The target is a ribosomal protein eL8/eL30/eS12/Gadd45 domain-containing protein from Thermoactinomycetaceae.

Target sequence: MDKLYQLLGLAMRAGKVVTGEETVLQAIRGGRAHLVLISRDASPNAVKKMTDKCAYYRVPLVQAGTRVELGKAVGKESRVVLAVTDPGFSRTMRKLVQVTDGGDHIGESSRLRIRKTDEHDQQRGFDHPEAHGDQCQQSHERNG

Starting nanobody, numbered sequentially along its chain: EVQLVESGGGLVQAGGSLRLSCVASGIIPSDAILAWYRQPPGNERDWVATILGSSTYYADSVKGRFTVSRDNAKNTLYLQMNSLEPEDTATYYCWDFLRDIWGQGTLVTVSS

All structures and binding effects described here are computed predictions, and none has been measured.

Would swapping the starting nanobody, our first reference, for the variant with F to H at position 97 improve predicted binding?

Result: No, a large setback. In the binder's CDR3 loop, F97 lies against target K3, Q6 and L7. Histidine keeps K3 and L7, adds a hydrogen bond to the K3 backbone and reaches target L96, while Q6 passes to binder W95. The extra bond apparently cannot make up for a smaller, more polar ring beside leucines.

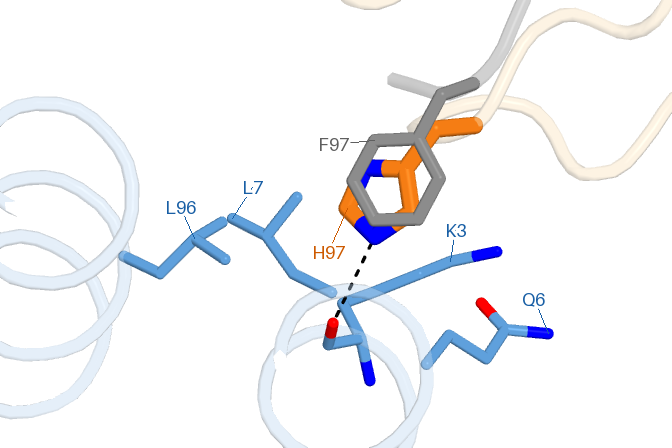
F to H at position 97, with the old side chain gray, the new one orange and target K3, Q6, L7 and L96 blue. These views use one predicted model apiece and draw its polar contacts as dashes; a bond that most other predictions lack is treated as absent in the text.

Do Y to V at position 57 and D to Y at position 100 make this nanobody a weaker predicted binder?

Result: Yes, much weaker. In the reference, Y57 of CDR2 rests on target A14, K16, D86 and F89 and hydrogen-bonds to D86, while binder D100 only grazes target K3. The variant cannot be placed reliably. Valine lacks tyrosine's reach and hydroxyl, but either mutation could be responsible.

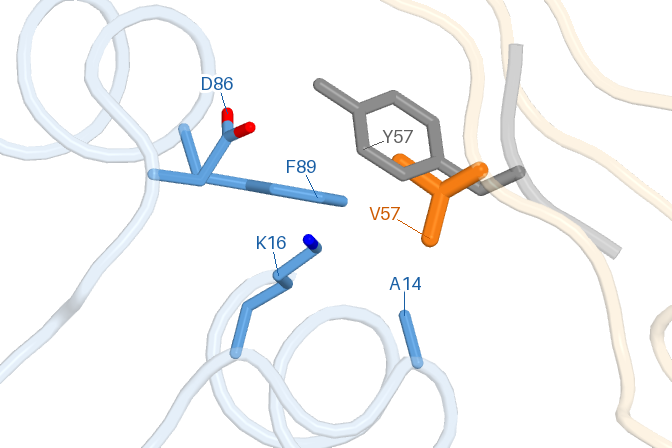
Y to V at position 57, with target A14, K16, D86 and F89.

Is predicted binding lower or higher after Y to L at position 57 and F to W at position 97?

Result: Far lower. No dependable bound arrangement emerges. Leucine cannot supply the hydrogen bond to target D86, and tryptophan needs more room beside target K3, Q6 and L7, so both are plausible causes.

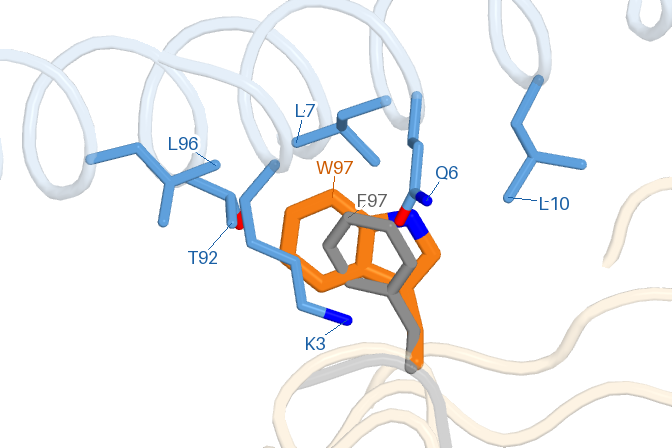
F to W at position 97, overlaid on the reference pose, with target K3, Q6, L7, L10, T92 and L96.

Following T to D at position 50 and F to L at position 97, how does the binder compare with the reference?

Result: It is predicted to bind far worse. Its placement becomes uncertain. Binder T50 brushed target L10, so aspartate may bring a charge to a greasy surface, while leucine gives up the aromatic ring at position 97.

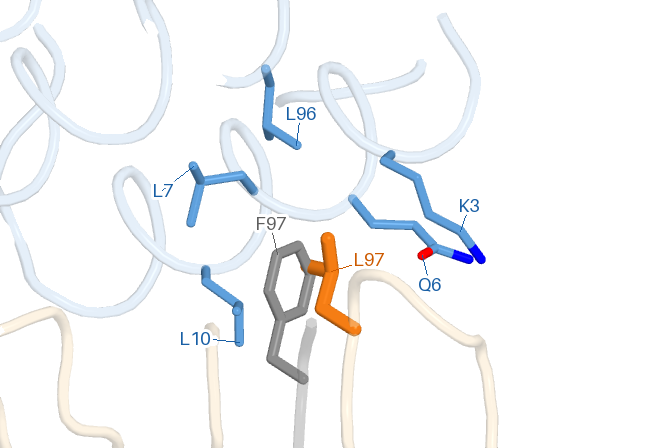
F to L at position 97, with target K3, Q6, L7, L10 and L96.

Would adopting P to S at position 29 and T to V at position 50 improve modelled binding?

Result: Yes, an improvement, and this variant becomes the reference. Position 29 has no lasting target contact before or after. Position 50 trades a light touch on target L10 for one on F89, and replacing its hydroxyl with a methyl may suit these nonpolar neighbours. Elsewhere, binder D46 gains a salt bridge to target R13, and binder Y57 leaves target A14. Neither mutation can be credited alone.

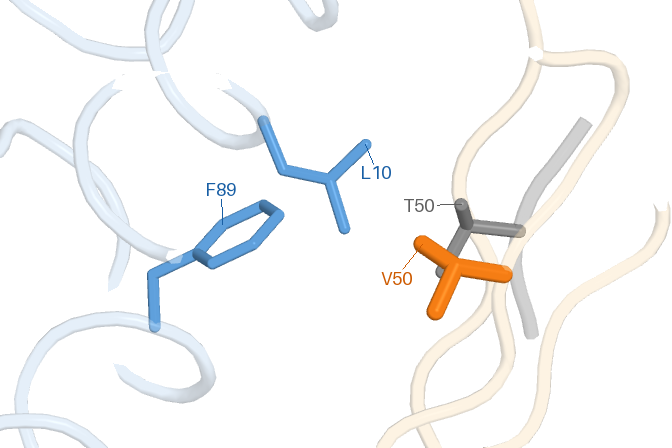
T to V at position 50, with target L10 and F89.

Do V to I at position 50 and F to D at position 97 weaken predicted binding?

Result: Yes, greatly. The model finds no convincing complex. Isoleucine is a modest enlargement, whereas aspartate puts a charge where a ring lay against target L7, making it the likelier cause.

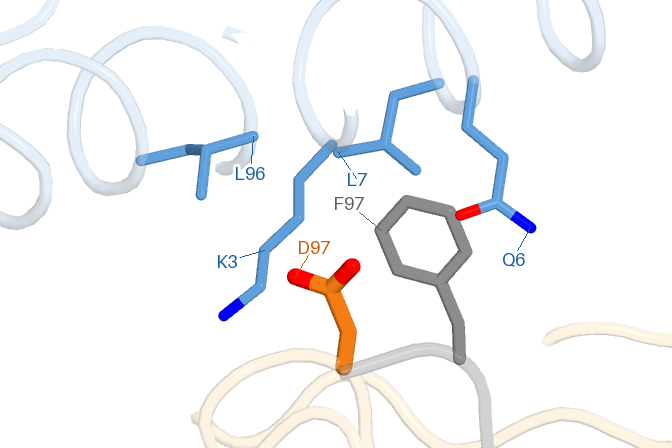
F to D at position 97, with target K3, Q6, L7 and L96.

Is computed binding lower or higher after Y to N at position 57 and F to R at position 97?

Result: Much lower. The binder has no trustworthy placement. Both the ring against target D86 and F89 and the ring against K3, Q6 and L7 give way to polar groups, which probably cover these surfaces poorly.

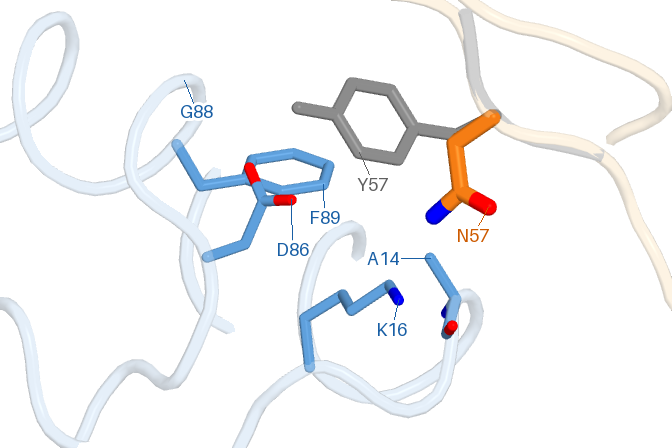
Y to N at position 57, overlaid on the reference pose, with target A14, K16, D86, G88 and F89.

Following L to P at position 52 and W to R at position 95, how does the binder compare with the reference?

Result: It is predicted to bind better, and both mutations carry forward. Binder L52 lay on target F89 and T92, while proline sits on G88 and F89, where its compact ring may fit the space a glycine leaves. Binder R95 turns a faint contact with target Q6 into a hydrogen bond. Binder I33 and V50 also settle onto target F89 and Y57 regains target A14, although F97 lets go of target K3. The gain could come from either mutation or both.

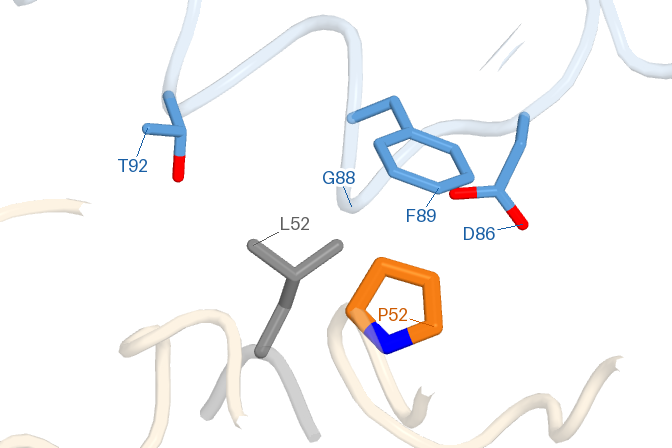
L to P at position 52, with target D86, G88, F89 and T92.

Would swapping the reference for the variant with D to Q at position 31 improve expected binding?

Result: No, a severe setback. D31 in the binder's CDR1 forms a salt bridge with target K95, and with neutral glutamine the complex can no longer be modelled with confidence. This lone mutation suggests that the negative charge matters.

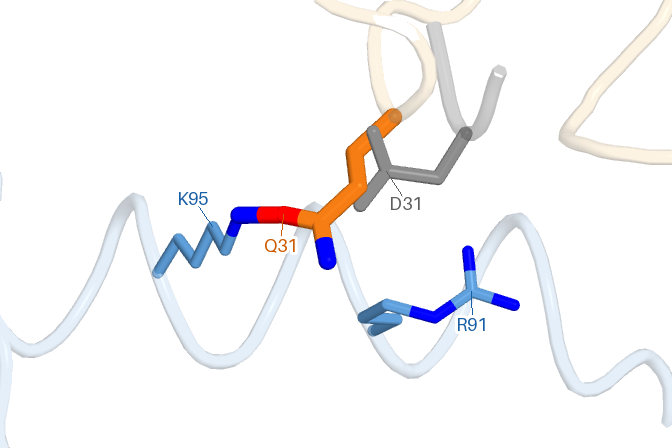
D to Q at position 31, with target R91 and K95.

Does I to V at position 33 make this nanobody a weaker predicted binder?

Result: No, a stronger one, which becomes the reference. Valine keeps the contacts with target L7, F89 and T92 and adds a backbone hydrogen bond to T92. Binder D31 gains a salt bridge to target R91, and binder L98 reaches target K95. In this setting, the smaller side chain may let CDR1 sit closer.

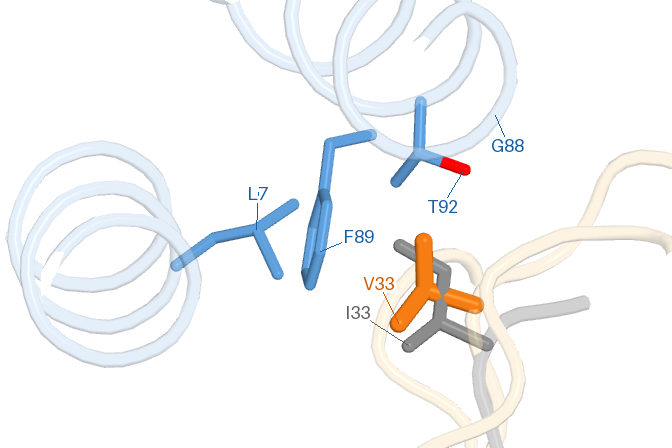
I to V at position 33, with target L7, G88, F89 and T92.

Is modelled binding lower or higher after A to Y at position 32 and S to V at position 55?

Result: Far lower. Despite its bulk, tyrosine only skims target T92, as alanine did, and valine loses serine's slight contact with target D86. Target T92 also loses its hydrogen bond to the binder's V33 backbone and its contact with binder L98. One or both mutations may disturb how the loops sit.

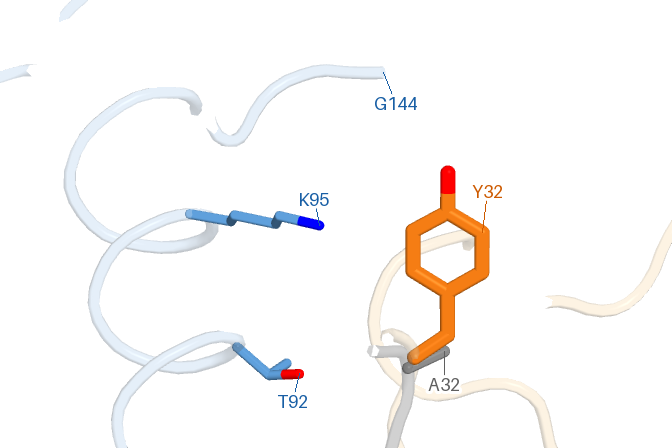
A to Y at position 32, with target T92, K95 and G144.

Following Y to N at position 57 alone, how does the binder compare with the reference?

Result: It is predicted to bind worse. Asparagine touches target A14 and hydrogen-bonds to its backbone, but gives up K16, D86 and F89. Binder S55 picks up a hydrogen bond to target D86. The new polar contacts seem unable to replace the broad coverage of tyrosine.

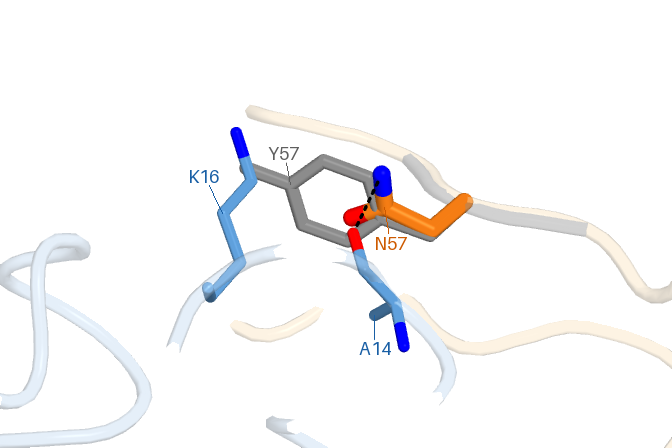
Y to N at position 57, with the reference overlaid on the variant's pose beside target A14 and K16.

Would adopting R to W at position 95 and L to E at position 98 improve computed binding?

Result: Yes, an improvement, and the reference takes both. The restored W95 leans on target Q6 in place of arginine's hydrogen bond. Binder L98 touched target T92 and K95, whereas E98 touches T92 and hydrogen-bonds to it. Binder F97 recovers target K3, including the backbone hydrogen bond, and reaches T92. In exchange, binder D31 loses its backbone bond to T92 and its salt bridge to K95, and binder V33 leaves target L7. The mutations are not separated, but arginine at position 95 appears dispensable.

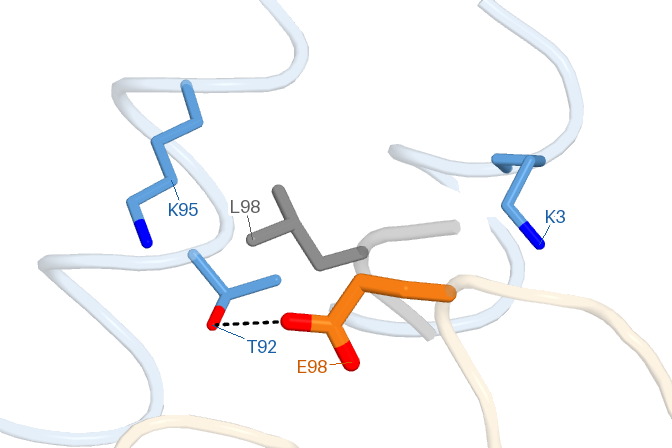
L to E at position 98, with target K3, T92 and K95.

Do Y to D at position 57 and F to W at position 97 weaken predicted binding?

Result: Yes, by a wide margin. Binder D57 forms a salt bridge with target K16 but loses F89 and sits near the like charge of D86. Binder W97 keeps phenylalanine's contacts and adds a hydrogen bond to target Q6. Among other shifts, binder D31 switches from target R91 to K95, and binder E98 fits less closely against target T92. Repulsion and lost ring contact at position 57 are a plausible explanation, though tryptophan may contribute.

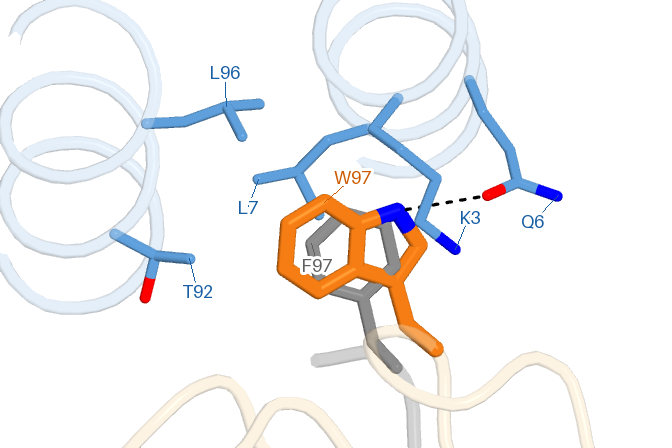
F to W at position 97, with target K3, Q6, L7, T92 and L96.

Is expected binding lower or higher after V to E at position 50 and Y to W at position 57?

Result: Much lower. How this variant would dock is unclear. Glutamate could push a charge against target L10 and F89, where valine sat, and tryptophan, though aromatic, is bulkier than tyrosine and has no hydroxyl to offer target D86.

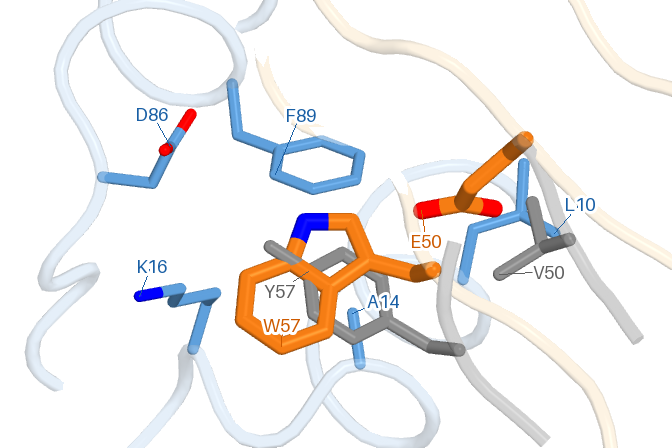
Y to W at position 57 and V to E at position 50, with target L10, A14, K16, D86 and F89.

Following V to I at position 33, how does the binder compare with the reference?

Result: It is predicted to bind comparably, so valine stays. Isoleucine keeps target T92 and adds L7 and F89 without a clear benefit. Valine's earlier advantage therefore seems to depend on the surrounding residues, since positions 95 and 98 have changed in between.

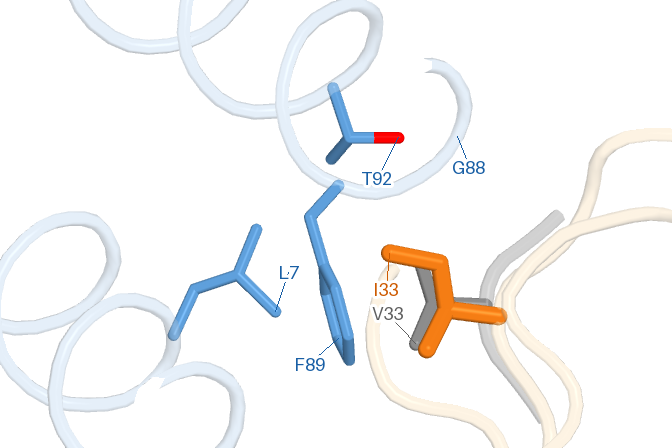
V to I at position 33, with target L7, G88, F89 and T92.

Would swapping the reference for the variant with D to E at position 31 improve predicted binding?

Result: No, it is a lateral change, and aspartate stays. The longer glutamate keeps the salt bridge to target R91 and adds one to K95. Taken with the glutamine variant, this suggests that charge matters more here than length.

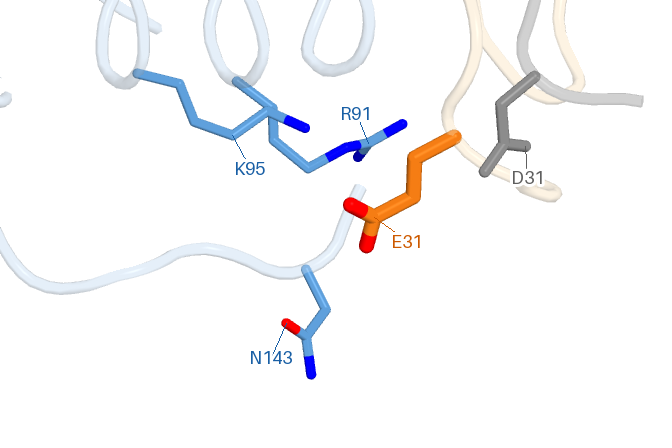
D to E at position 31, with target R91, K95 and N143.

The best design overall is predicted to bind far better than the start. It carries P to S at position 29, I to V at position 33, T to V at position 50, L to P at position 52 and L to E at position 98.

Final sequence: EVQLVESGGGLVQAGGSLRLSCVASGIISSDAVLAWYRQPPGNERDWVAVIPGSSTYYADSVKGRFTVSRDNAKNTLYLQMNSLEPEDTATYYCWDFERDIWGQGTLVTVSS

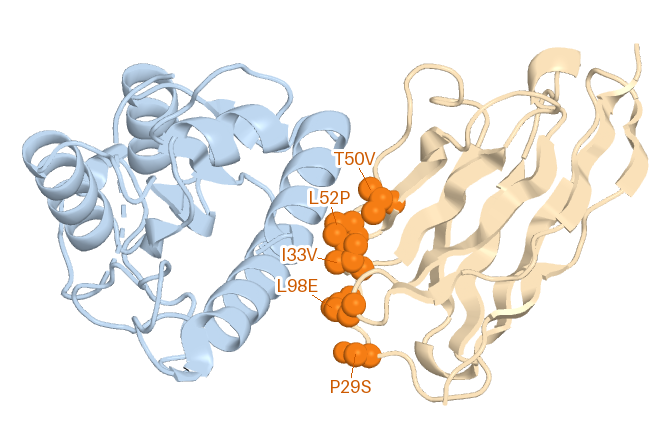
The whole final complex, with the target pale blue, the binder pale orange and the side chains that differ from the start as orange spheres.

Against this target, the predictions favor a binder with two aromatic anchors. Phenylalanine at position 97 covers target K3, Q6, L7, T92 and L96, while tyrosine at position 57 spans target A14, K16 and F89 and hydrogen-bonds to D86. Every variant that replaces either fares worse, although only H97 and N57 are tested alone.

Between the anchors, the predictions favor compact nonpolar side chains: valine at position 50 against target L10 and F89, proline at position 52 against target G88 and F89, and valine or isoleucine at position 33 beside target T92. Around them, an acidic residue at position 31 pairs with target R91 or K95, and binder E98 hydrogen-bonds to target T92. The support for V50, P52 and E98 comes from paired mutations. Binder W95 rests on target Q6, and the framework contributes through residues that are never varied, with W47 on target L10, R13 and A14 and D46 bridging to R13.

The predictions argue against replacing either anchor or neutralizing position 31 and, less directly, against a negative charge at position 50 or added bulk at positions 32 and 55. An extra hydrogen bond or salt bridge does not by itself promise stronger predicted binding, least of all when it costs an anchor its fit.